User: The target is putative uncharacterized protein F40H6.5 from Caenorhabditis elegans.

Target sequence: RMVNFANVMEVGDNITITGHIWQNASESTFNLYVGMDPKYLQSYISIHINMRWATDGIVYNYFWGMWNYQFESYSTRPFSRGLPYVLSVVRGINYYDVYGNGQFIKKFGIIGSVALHQVGAMYGYQQWNIDTVKMN

Starting antibody Fv, numbered sequentially along each chain: VH: QVQLVQSGAEVKKPGASVKVSCKASGYTFNSSYAMAWVRQAPGQGLEWMGLINPYGGSTWYAQKFQGRVTMTRDTSTSTVYMELSSLRSEDTAVYYCARGPYDNSRYEGTNWFDPWGQGTLVTVSS VL: EIVLTQSPDFQSVTPKEKVTITCQASQSIWSFLLWYQQKPDQSPKLLIKYASQSFSGVPSRFSGSGSGTDFTLTINSLEAEDAATYYCQQYYSHYPLTFGGGTKVEIK

All structures and binding changes here are computed, not measured.

What does VL Tyr92→Leu do?

Model: It is predicted to be neutral. Neither version has a reliable placement on the target, so there are no contacts to interpret. The starting design remains the parent sequence.

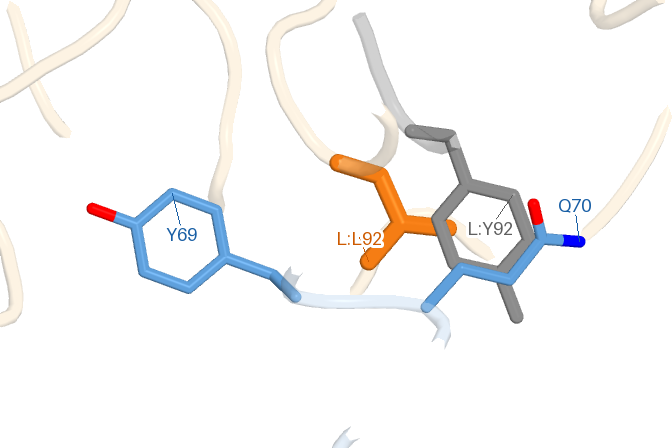
VL Tyr92→Leu with target Tyr69 and Gln70, showing the old side chain in gray, the new one in orange and target residues in blue. Only one of the repeated predictions is pictured each time, with dashes for its possible hydrogen bonds; only those that persist from model to model count as bonds in the text.

User: What about VL Trp30→Glu?

Model: Predicted binding is about the same. The binding mode remains uncertain, and the mutation is not kept.

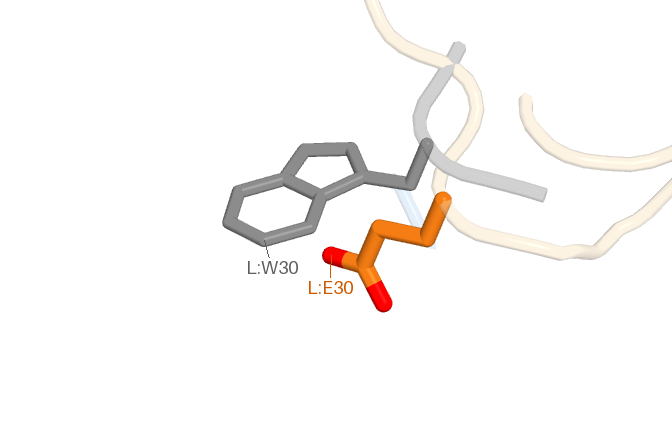
VL Trp30→Glu, with no target residue near enough to draw.

User: And VL Trp30→Arg?

Model: Predicted binding is far stronger. The previously uncertain complex now has a defined arrangement, with VL Arg30 forming a salt bridge to target Glu72. Complementary charge probably matters, since neither tryptophan nor glutamate can supply it. This variant becomes the parent sequence.

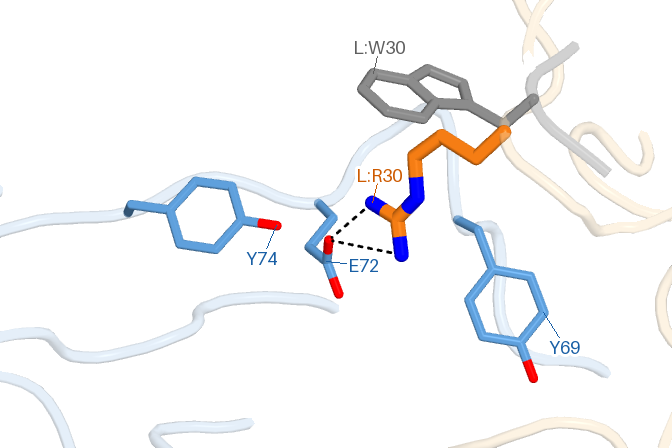
VL Trp30→Arg with target Tyr69, Glu72 and Tyr74.

User: How does VH Asn53→Gln with VH Asn104→Tyr fare?

Model: The pair is expected to hurt. VH Asn104 hydrogen-bonds to the backbone of target Tyr40, Leu41 and Ser43 and rests against Leu41, Ile45 and Phe63. Tyrosine instead reaches target Tyr33, Tyr123 and Tyr125, and the antibody shifts. VH Gln53 trades a glancing contact with target Gln42 for a hydrogen bond to Ser43 and packing against Ser43 and Tyr44. The tyrosine may be too bulky for asparagine's niche, though neither mutation is isolated. Both are dropped.

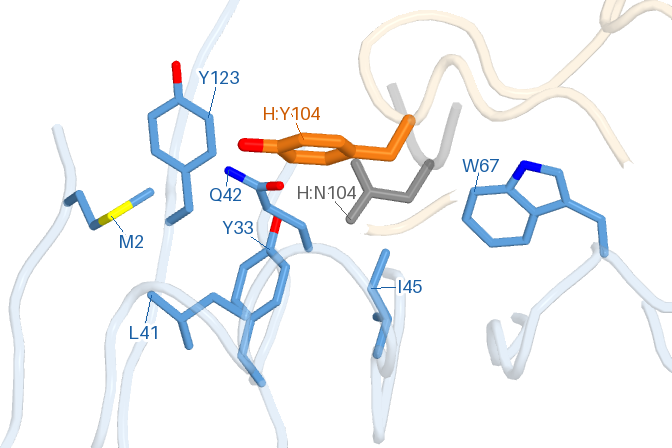
VH Asn104→Tyr with target residues including Tyr33, Leu41, Ile45 and Tyr123.

User: What happens with VH Trp60→Tyr, VH Arg106→Leu and VL His94→Tyr?

Model: Together they are predicted to be harmless, but bring no gain. VH residue 60 moves from target Met66 to Trp64, where it packs and hydrogen-bonds. VH residue 106 keeps its bond to target Trp67, which uses the antibody's backbone and needs no arginine. VL residue 94 still bonds to target Tyr62 and touches Met66 and Asn68, adding contact with Trp67 but losing its bond to Asn68. These exchanges may balance out, and the parent sequence stays.

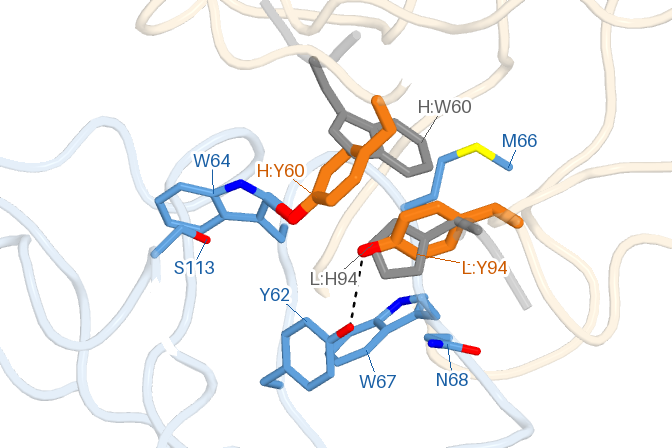
VL His94→Tyr and VH Trp60→Tyr with target residues including Tyr62, Trp64, Met66 and Asn68.

User: And VH Asn104→Val, VH Asn111→Met and VL Tyr92→Leu?

Model: This variant is disfavored by the calculation. VH Val104 still lies against target Ile45 and Phe63 but loses the bonds to Tyr40, Leu41 and Ser43. VH Met111 stays on target Met66 without asparagine's bond to the Trp67 backbone. VL Leu92 still touches target Tyr69 and Gln70, but the backbone pairing with them disappears. Nonpolar contact seems a poor replacement for these hydrogen bonds, although no single mutation can be blamed. None is kept.

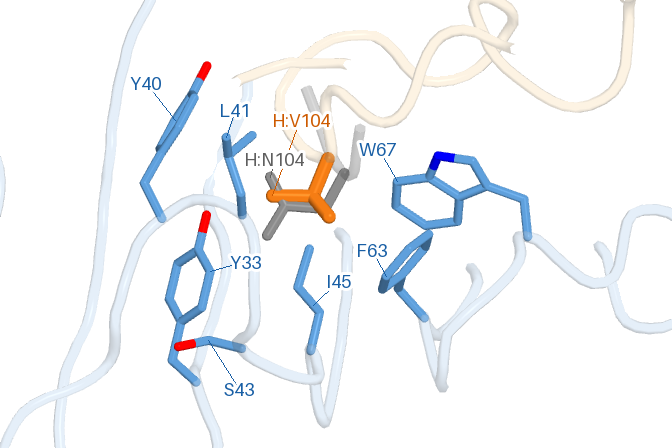
VH Asn104→Val with target residues including Tyr40, Leu41, Ser43, Ile45 and Phe63.

User: What about VH Asn30→Thr, VH Asn104→Ser and VL Phe32→Tyr?

Model: The combination is predicted to be beneficial. VH Ser104, small and polar like asparagine, bonds to the backbone of target Tyr40 and Leu41 while fitting against Ile45 and Phe63. VL Tyr32 preserves the ring contact with target Tyr69 and adds a hydrogen bond to Glu72. VH Thr30 only grazes target Gln42, where asparagine has no consistent contact. Any of them could contribute, and all three enter the parent sequence.

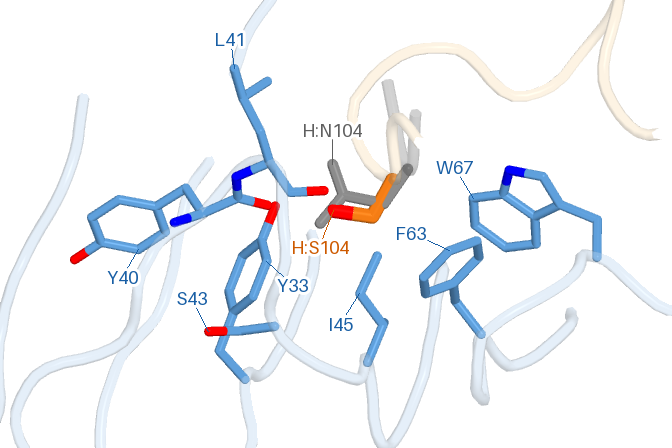
VH Asn104→Ser with target residues including Tyr40, Leu41, Ser43, Ile45 and Phe63.

User: What does VL His94→Val do?

Model: It is expected to make little difference. Valine sits against target Met66 and Asn68 as histidine does, and its backbone gains a bond to Asn68. Losses elsewhere, including the bond from VH Trp60 to target Trp64, may offset that. Histidine stays.

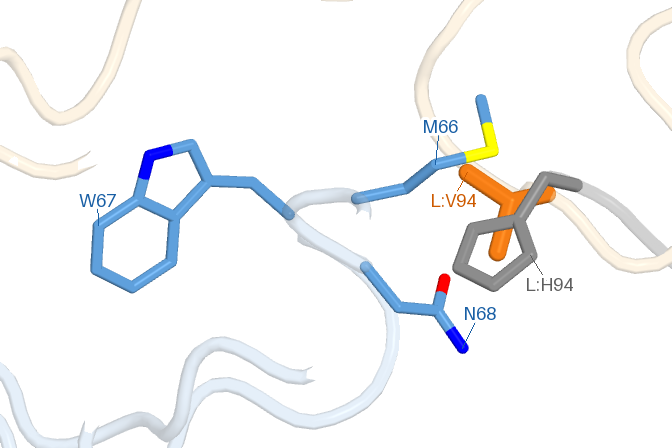
VL His94→Val with target Met66, Trp67 and Asn68.

User: And VH Tyr107→Gln?

Model: It is predicted to be strongly deleterious. The tyrosine nestles among target His48, Arg52, Asn61, Trp67, Tyr69 and Glu72, hydrogen-bonding to Asn61 and Glu72. With glutamine, only the bond from its backbone to target Tyr69 survives. This site appears to need a broad ring with a polar tip, which a flexible amide cannot imitate. The parent sequence keeps tyrosine.

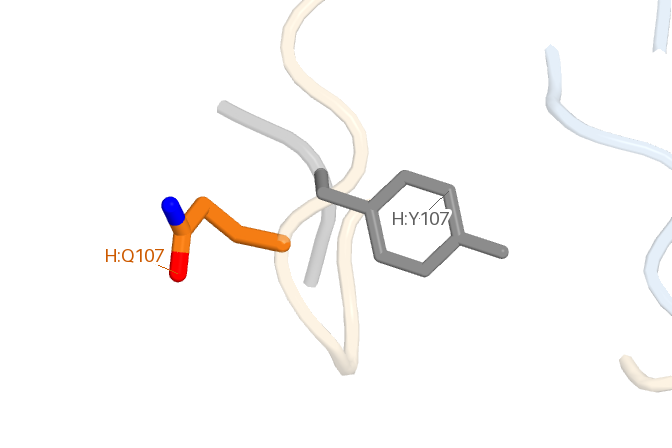
VH Tyr107→Gln, with the old antibody overlaid on the new pose and no target residue near enough to draw.

User: How does VL His94→Leu compare?

Model: Predicted binding is essentially unchanged. Leucine takes over histidine's packing against target Met66 and Asn68, suggesting that these contacts do not require a ring. It is not carried forward.

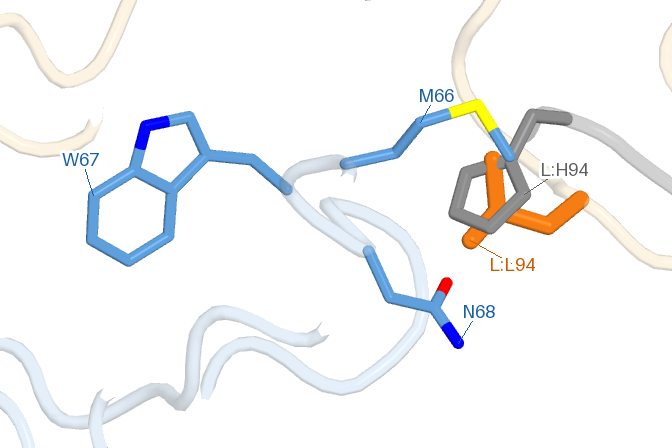
VL His94→Leu with target Met66, Trp67 and Asn68.

User: And VL His94→Thr?

Model: This mutation is predicted to be helpful. Threonine keeps the contact with target Met66 and hydrogen-bonds to Asn68, which histidine in the parent sequence only rests against. Valine is similar in shape but, like leucine, lacks a hydroxyl, so the side-chain bond is a plausible reason. Nearby, VL Tyr95 also gains contact with target Phe71. This variant becomes the parent sequence.

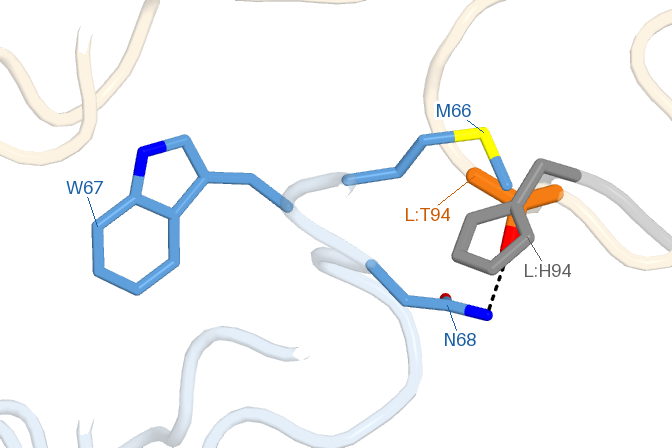
VL His94→Thr with target Met66, Trp67 and Asn68.

User: What about VH Tyr55→Asn?

Model: It is expected to hurt slightly. The ring lies against target Lys39 and Gln42, whereas asparagine offers a hydrogen bond to Gln42. Meanwhile, VH Asn53 loses its own bond to that residue, so the variant may be giving up packing for little polar gain. Tyrosine stays.

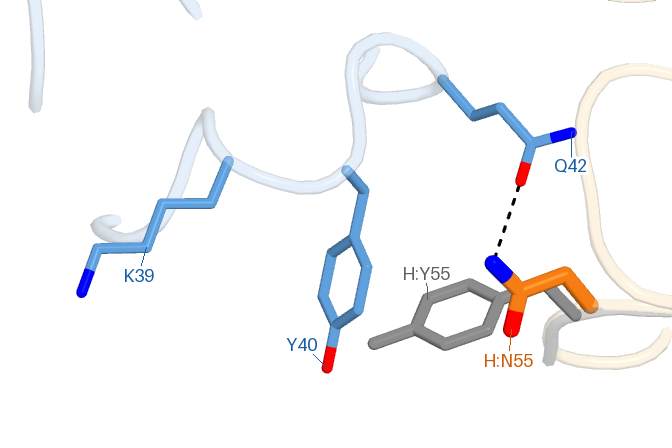
VH Tyr55→Asn with target Lys39, Tyr40 and Gln42.

User: What happens with VH Tyr102→Ala?

Model: Predicted binding is weaker. Tyrosine spans target Gln42, Phe63 and Gly65, while alanine just brushes Phe63. A methyl group is probably too small to bridge these two target loops, and the mutation is dropped.

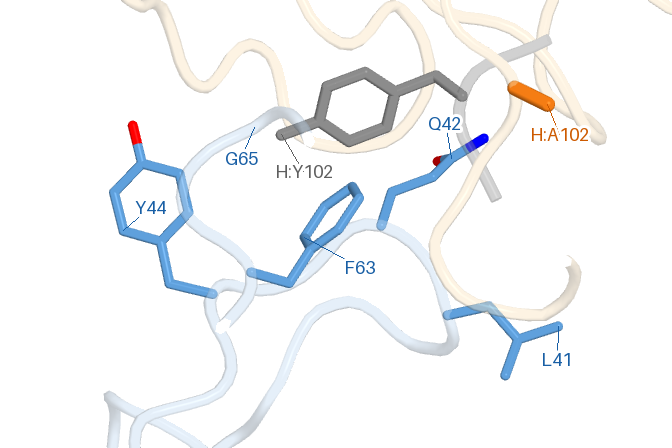
VH Tyr102→Ala with target Leu41, Gln42, Tyr44, Phe63 and Gly65.

User: And VL Tyr95→Ile?

Model: The calculation treats it as neutral. Tyrosine's packing against target Phe71 gives way to faint contacts with Asn68, Gln70 and Phe71. That packing may be dispensable, or new contacts, such as VH Asp103 against target Leu41, may compensate. The parent sequence is unchanged.

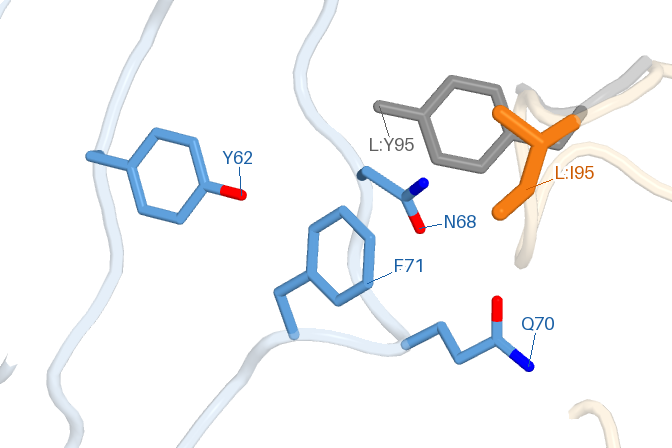
VL Tyr95→Ile with target Tyr62, Asn68, Gln70 and Phe71.

User: Which variant ranks highest overall?

Model: The one carrying VH Asn30→Thr and Asn104→Ser with VL Trp30→Arg, Phe32→Tyr and His94→Thr. Its predicted binding is far stronger than the starting design's, with moderate confidence in the modelled interface.

Its sequence: VH: QVQLVQSGAEVKKPGASVKVSCKASGYTFTSSYAMAWVRQAPGQGLEWMGLINPYGGSTWYAQKFQGRVTMTRDTSTSTVYMELSSLRSEDTAVYYCARGPYDSSRYEGTNWFDPWGQGTLVTVSS VL: EIVLTQSPDFQSVTPKEKVTITCQASQSIRSYLLWYQQKPDQSPKLLIKYASQSFSGVPSRFSGSGSGTDFTLTINSLEAEDAATYYCQQYYSTYPLTFGGGTKVEIK

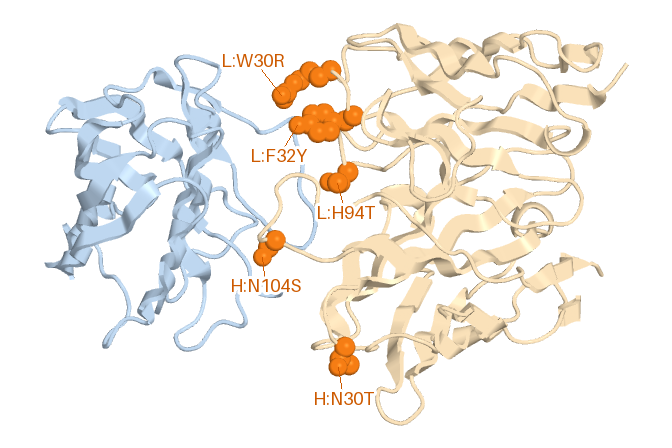
The whole final complex, with the target in pale blue, the antibody in pale orange and side chains that differ from the start as orange spheres.

User: What does this target want from a binder?

Model: The predictions favor a binder that grips two target loops, Lys39 to Ile45 and Phe63 to Glu72, with aromatic rings and well-placed polar groups. The largest effects center on target Glu72, which pairs with the positive charge of VL Arg30 and hydrogen-bonds to the closely surrounded VH Tyr107. A ring is also favored at VH 102, between the loops, and more mildly at VH 55.

Small polar side chains appear to suit VL 94, where threonine bonds to target Asn68, and VH 104, where serine or asparagine bonds to the target backbone. The evidence for VH 104, as for VL Tyr32, comes only from combined mutations. VL 95 tolerates isoleucine, and VL 94 accepts valine or leucine without predicted gain.

The predictions argue against removing the rings at VH 107 and 102, against tryptophan or glutamate in place of VL Arg30 and, more tentatively, against bulky or nonpolar replacements that give up hydrogen bonds to the target's loop backbones.